# Side-chain changes in a nanobody against a Desulfobotulus STAS domain-containing protein

The target was a STAS domain-containing protein from Desulfobotulus.

Target sequence: MVTGIHMTPIEKGRFLLEPDTALDPSDPDRLITEILGELQKKNTRVIFYDLSRTPVIDTIYYEWLCLLAKSCSAAAITMTVIRMPPTAACSLASHMKSSPPFACALDTQSPPLNV

Starting nanobody sequence: DVQLVESGGGLVQAGGSLRVSCAASGRTSSIILMGWFRQAPGKEREFVAAIDWGSGSTYYADSVKGRFTISRDSAKNTVYLQMNSLKPEDTAVYYCAAVPKDAPYGNTVEGYFSYWGQGTQVTVSS

A model of the two together, with the target as the first chain:
């Protein structure tokens, strides 16, 4: 188990990641190594990162999401962010100069809405 | 329902300043965010700034950071956008918009805003 993030298989090859307040995104390399280790043990192809309890995405958190998405992509794992609060959407827009390396969707059952 | 009325648009010289206002009326108790978007001719509408009604936290598009300031007067249900150091590329129709607490999830910041004003023209001459 990775500290600060609950990882739940939802069907073959798909995982739900639910961060909590213990997640410390300021040391991303160790976290990513641990997460990818768990995902690869389960032959994961897709992760859904749930933002429902993340009301603000500051610069450190945005860099964390981007690094996680890029690291997953390098391991042939697609990252989709789901259930983003409106305050998080506004704070995310404050950091974006280009399209983020992750897709967004309403939930685990909806197709990505990045087009 | 919620009605949003913008005011304060106009013509201003480059380097100048302008303040636009947006008064909200109706069922305003459900509003959790208010903000501003703008649309220049031939371009898509873009996010400018927003303010969290409860916390007062502010959010700005990168293109306006340091020049624009959003603020609120909660007693009047009004938001303000103070625009300083204006450039010709700031020329646009500025729309006030609001997010209700029951807004559906979306994948764009604009998609959360359910209520919109009619817009106010801001023109920056060189």
């Amino acid at each position: 188990m990775v500290t600060g993030i609950h990882m739940t298989p939802i069907e073959k090859g798909r995982f739900l990641l639910e961060p909590d307040t213990a997640l410390d995104p300021s040391d991303p390399d160790r976290l990513i190594t641990e997460i990818l280790g768990e995902l690869q043990k389960k032959n994961t192809r897709v992760i859904f990162y749930d933002l429902s309890r993340t009301p603000v995405i500051d610069t450190i958190y945005y860099e964390w999401l981007c690094l996680l998405a890029k690291s997953c992509s390098a391991a042939a794992i697609t990252m989709t962010v789901i259930r983003m609060p409106p305050t998080a959407a506004c704070s995310l827009a404050s950091h974006m100069k280009s399209s983020p390396p992750f897709a967004c969707a309403l939930d685990t059952q909806s197709p990505p809405l990045n087009v | 329902d919620v009605q949003l009325v913008e005011s304060g648009g106009g013509l201003v010289q480059a380097g100048g300043s302008l303040r636009v206002s947006c008064a909200a009326s109706g069922r305003t108790s459900s509003i959790i965010l208010m903000g501003w978007f703008r649309q220049a001719p031939g371009k898509e509408r873009e996010f400018v700034a927003a303010i969290d009604w409860g916390s007062g936290s502010t959010y700005y598009a990168d293109s306006v950071k340091g020049r624009f300031t959003i603020s609120r007067d909660s007693a009047k249900n009004t938001v303000y956008l103070q625009m300083n150091s204006l450039k010709p590329e700031d020329t646009a129709v500025y729309y006030c918009a609001a997010v209700p607490k029951d807004a559906p999830y979306g994948n764009t910041v604009e998609g959360y805003f359910s209520y919109w004003g009619q817009g106010t023209q801001v023109t920056v001459s060189s």

All structures and outcomes described here were predicted computationally and have not been verified by experiment.

## 1. Y59L

The sequence containing Y59L was predicted to bind the target more loosely. In the starting design, Y59 of CDR2 lay against target C90 and S91, whereas the leucine variant could not be placed reliably. A flat ring may suit this helical surface better than a branched chain. The starting design remained the template, the best sequence so far and the basis for the next step.

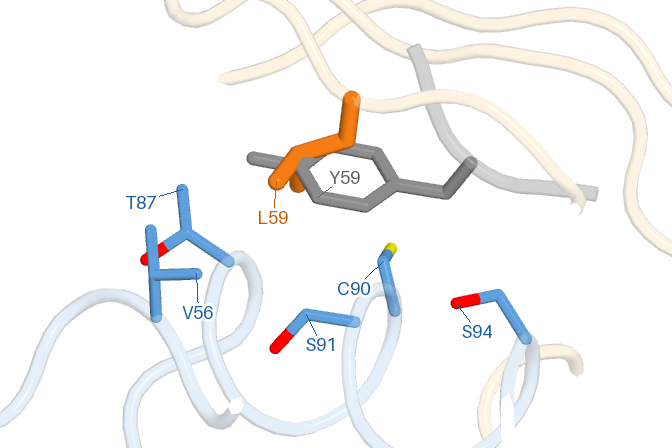
Y59L near target T87, C90 and S91, with the old side chain in gray, the new one in orange and target residues in blue. These views use one predicted model apiece and draw its polar contacts as dashes; a bond that most other predictions lack is treated as absent in the text.

## 2. N107Y

For predicted binding to the target, N107Y was beneficial. The CDR3 asparagine had rested only on target C104. Tyrosine kept that contact, reached target A105, L106 and L113, and formed a hydrogen bond to the backbone of P111. Its ring probably covered a nonpolar patch while its hydroxyl supplied a polar anchor. The change entered the template.

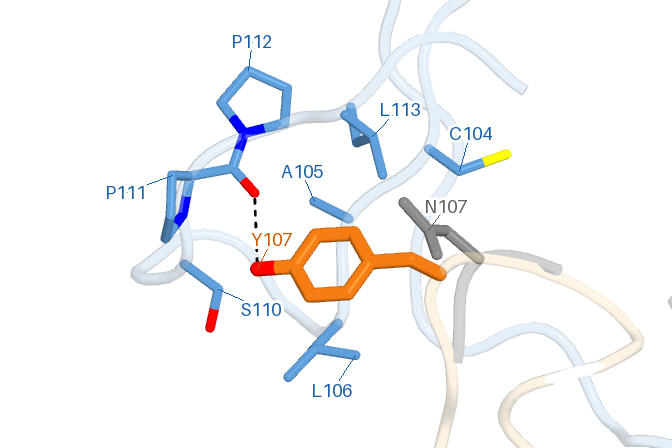
N107Y with target C104, A105, L106, P111 and L113.

## 3. L33I

The computed consequence of L33I was strengthened binding. Leucine in CDR1 had contacted target P86 and T87, and isoleucine added C90, although binder Y112 lost its contact with target P85. Branching closer to the backbone apparently fitted the same hydrophobic volume better against the helix. I33 was carried forward.

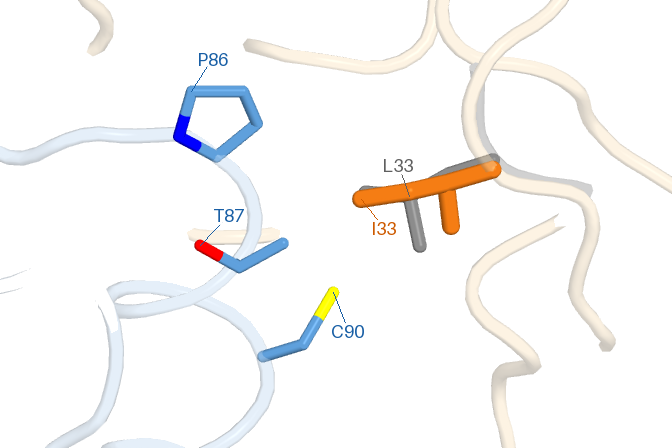
L33I beside target P86, T87 and C90.

## 4. V109A

Versus the template, the V109A variant was probably a much weaker binder. Valine in CDR3 had spanned target A89, C90 and A93, but alanine reached only A89. Binder K65 and V99 also lost their packing against target S94 and P86, respectively, while binder Y112 regained target P85. In this background, removing two methyl groups seemed to loosen the fit along the helix, and the template kept valine.

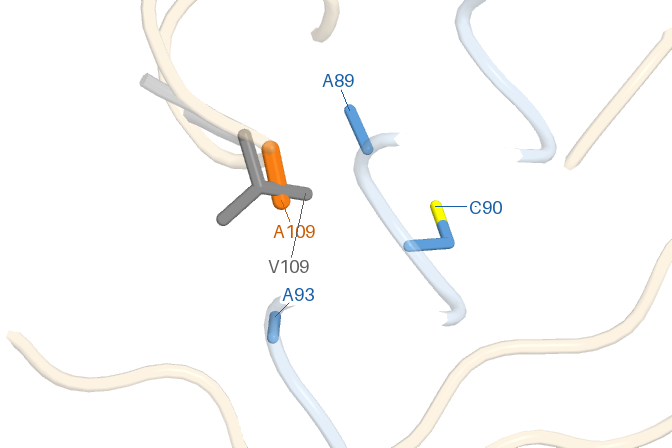
V109A facing target A89, C90 and A93.

## 5. D52G

When D52G was tried, modelled binding to the target dropped. The CDR2 aspartate had only grazed target T87, and glycine made no lasting contact, while binder Y112 regained target P85. These small shifts did not explain the loss, though glycine may have made the loop more flexible. D52 was retained.

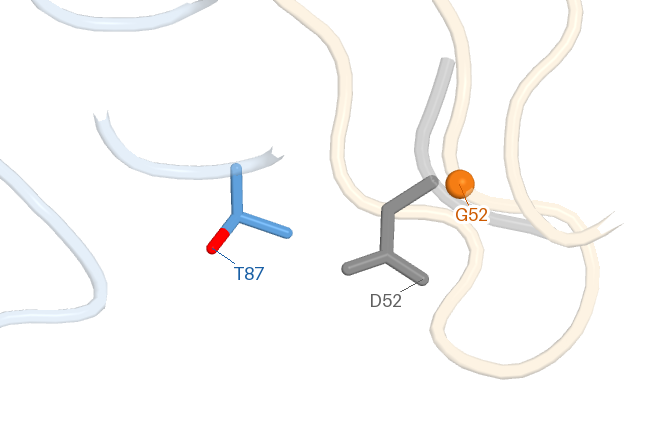
D52G next to target T87.

## 6. Y59F

When Y59F was introduced, the predicted complex was about as tight as before. Phenylalanine met target C90 and S91 just as tyrosine had. Together with the leucine result, this suggested that the ring mattered here and the hydroxyl contributed little. The template was unchanged.

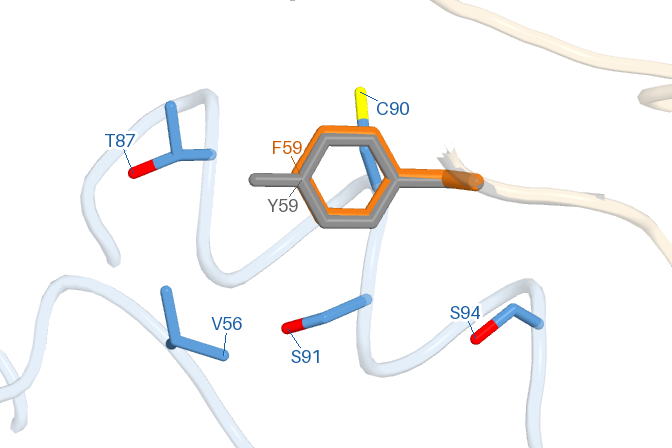
Y59F with target T87, C90, S91 and S94.

## 7. V99M

The sequence containing V99M was expected to bind more loosely. Both side chains at this CDR3 position touched target P86, but contacts disappeared elsewhere: binder I33 with target T87, binder F113 with target C90, and the hydrogen bond from binder Y107 to target P111. The longer methionine may have displaced its neighbours, and it was not kept.

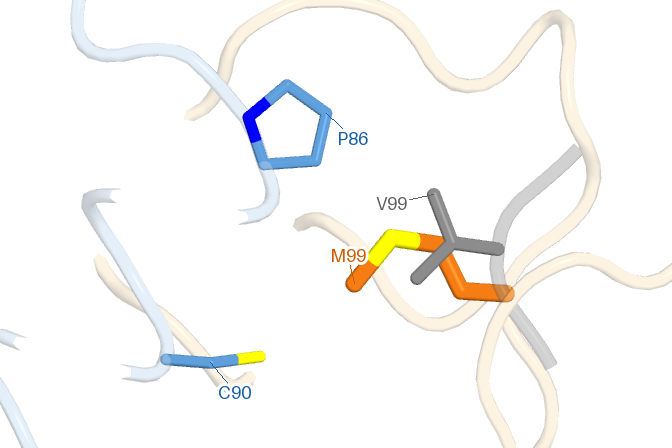
V99M near target P86 and C90.

## 8. D52F

For modelled binding, D52F was harmful. Where aspartate had scarcely reached target T87, phenylalanine lay against T87 and C90, and binder Y59 and Y112 gained target S94 and P85, respectively. The added contacts thus did not account for the outcome. Since glycine also fared worse, aspartate may have had a polar or structural role within CDR2, and it stayed in the template.

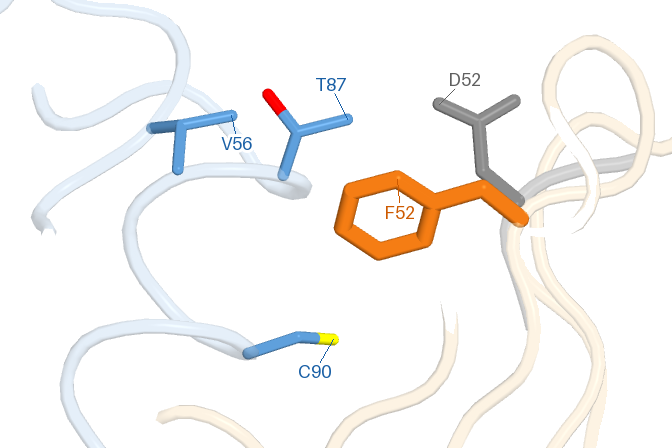
D52F beside target V56, T87 and C90.

## 9. G106Q

The predicted consequence of G106Q was stronger binding. Like the glycine before it, this CDR3 glutamine only brushed target L106. Binder Y112 regained target P85, but that had also happened in unfavorable steps, so the contacts offered no clear explanation. Replacing glycine may have steadied the loop. Q106 joined the template.

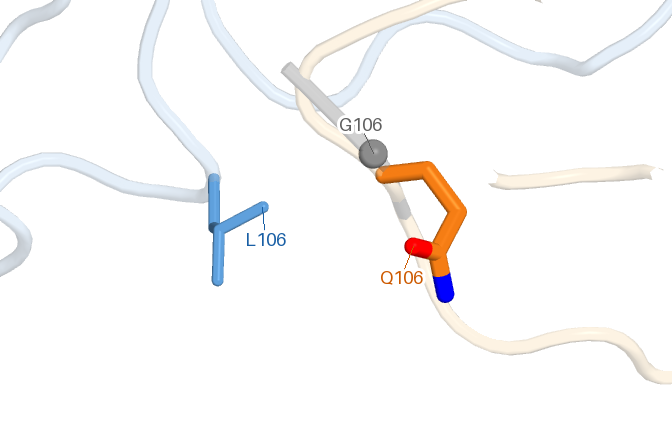
G106Q next to target L106.

## 10. Y59F/T108S/V109A

Versus the template, the Y59F/T108S/V109A variant was probably the stronger binder. Binder F59 kept target C90 and S91 and added T87. In CDR3, position 108 exchanged a marginal contact with target V115 for equally light ones with M84 and A89. Binder A109 gave up target A93 but held both A89 and C90.

In earlier templates, Y59F alone had been neutral and V109A alone very damaging. The cost of alanine therefore seemed to depend on its surroundings, which now included binder Q106 and S108. No single change could be credited, and all three were carried forward.

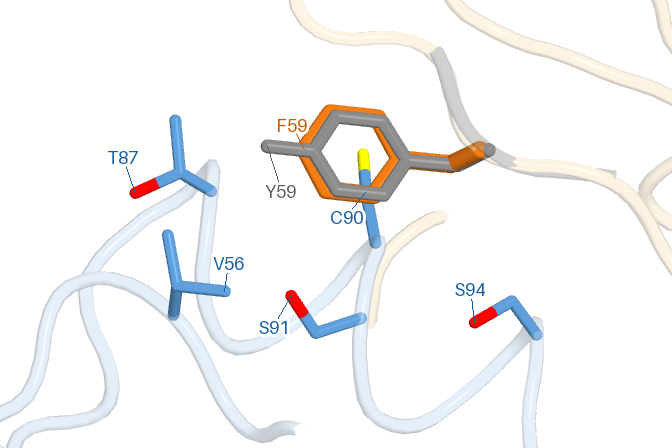
Y59F near target T87, C90 and S91.

## 11. Y107N

When the reversion Y107N was tried, computed binding fell. Asparagine still touched target C104, A105 and L113, but lost L106 and the hydrogen bond to P111. Packing of binder K65 against target S94 and of binder A109 against target C90 also lapsed. Tyrosine's longer reach appeared to matter in the altered loop too, and it was retained.

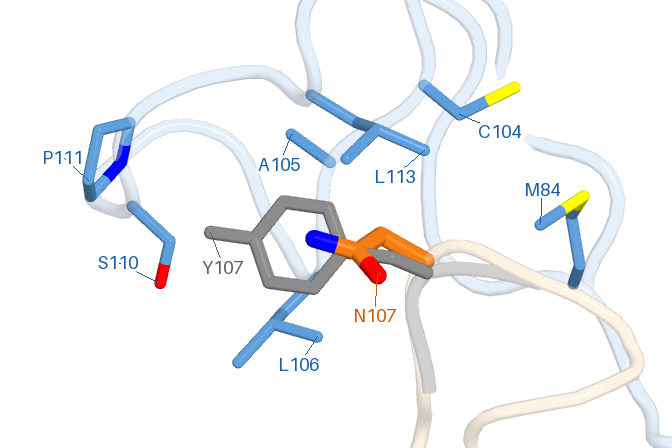
Y107N with target C104, A105, L106, P111 and L113.

## 12. Y105I

When Y105I was introduced, the modelled complex was weaker. The CDR3 tyrosine had covered target R83 and M84, whereas isoleucine met only R83. A broad ring can lie along arginine and methionine side chains, and a shorter hydrophobic group apparently could not span both. The template kept Y105.

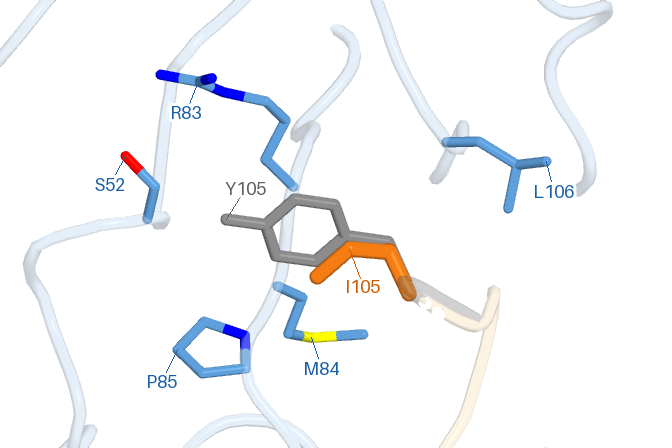
Y105I facing target R83, M84 and P85.

## 13. Y107L/S108D/Y112A

The sequence containing Y107L/S108D/Y112A was predicted to bind far more loosely. No dependable arrangement of the complex emerged, so its contacts could not be assigned. In the template, binder Y107 and Y112 had formed hydrogen bonds to the target backbone at P111 and M84, respectively, and Y112 had also covered target P85, P86 and A89. Losing both rings was a plausible cause, as was placing a charge at binder position 108, near target M84 and A89. These effects could not be separated, and the set was discarded.

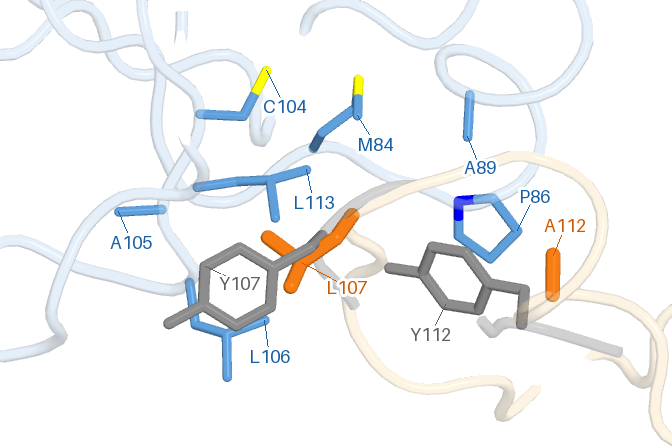
Y107L/Y112A with target M84, P86, A89, C104, L106 and L113.

## 14. Y105S

For predicted binding, Y105S was severely harmful. Serine lost both target R83 and M84 and only skimmed target L106. The decline from tyrosine through isoleucine to serine followed the shrinking coverage of this target loop, suggesting a need for a large packing surface. Y105 again stayed.

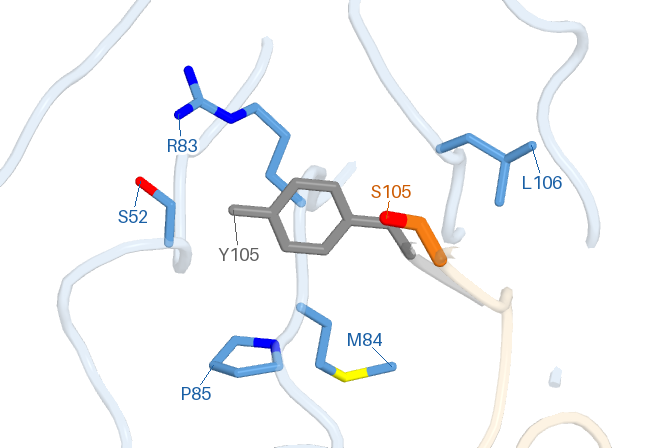
Y105S near target R83, M84 and L106.

## 15. I32V

The computed consequence of I32V was essentially preserved binding. The CDR1 isoleucine had made only glancing contact with target P86, and valine made none consistently. Binder K65 also stopped packing against target S94, at no evident cost. Position 32 appeared peripheral, and the template was left as it was.

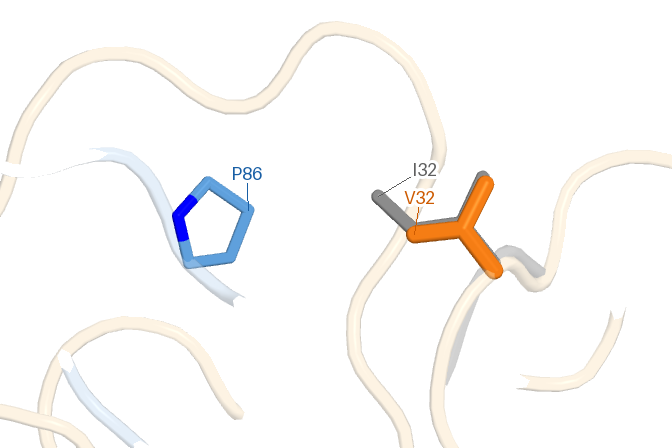
I32V beside target P86.

## 16. Y107D

Versus the template, the Y107D variant was probably the weaker binder. Aspartate still contacted target C104, A105, L106 and L113, but lacked the hydrogen bond to P111, as asparagine had. A carboxylate is also likely to be costly beside nonpolar residues. The change was not adopted.

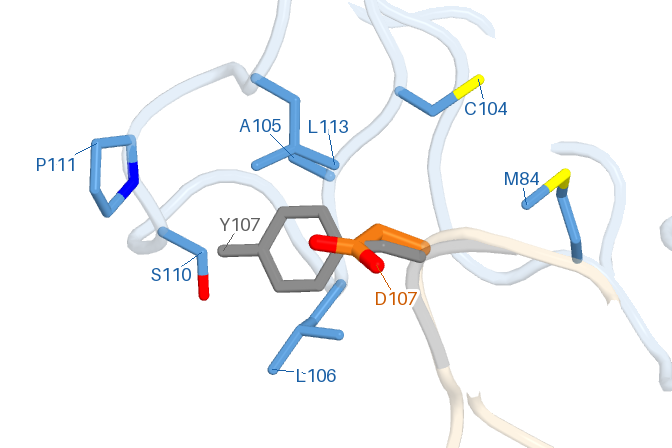
Y107D with target C104, A105, L106, P111 and L113.

## The final design and the target's preferences

The best design was the template from step 10, which carried L33I/Y59F/G106Q/N107Y/T108S/V109A. It was predicted to bind far better than the starting nanobody, and its interface was modelled with confidence.

Final sequence: DVQLVESGGGLVQAGGSLRVSCAASGRTSSIIIMGWFRQAPGKEREFVAAIDWGSGSTFYADSVKGRFTISRDSAKNTVYLQMNSLKPEDTAVYYCAAVPKDAPYQYSAEGYFSYWGQGTQVTVSS

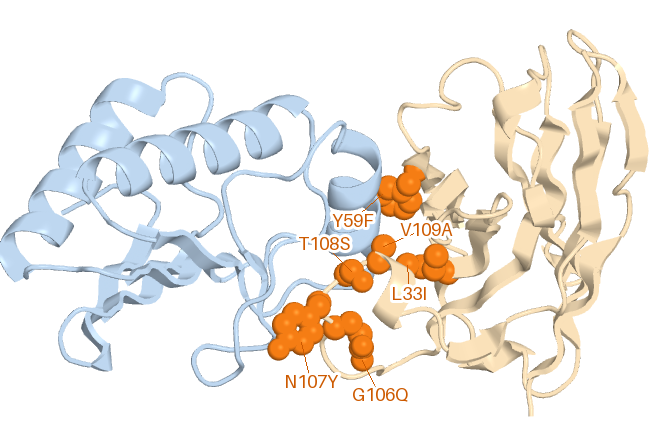
The final complex, with the target in pale blue, the binder in pale orange and the side chains that differ from the start as orange spheres.

The predictions favored three CDR3 tyrosines: Y105 across target R83 and M84, Y107 over target C104 to L106 and L113 with a hydrogen bond to P111, and Y112 against target P85, P86 and A89 with a hydrogen bond to M84. The case for Y112 was less direct, because it was never changed alone.

Along the target helix around C90, they favored a β-branched isoleucine at binder position 33 and an aromatic ring at 59. Binder F47, F113 and K65 also met this helix, and binder D62 touched target K97, though none of these was varied. Glutamine was preferred to glycine at binder position 106, despite making little contact.

In the binder, the predictions argued against smaller, nonaromatic residues at 59, 105 and 107, methionine in place of V99, and glycine or phenylalanine in place of D52. Alanine at 109 was favored only in the company of F59, Q106 and S108, and without them valine was strongly preferred.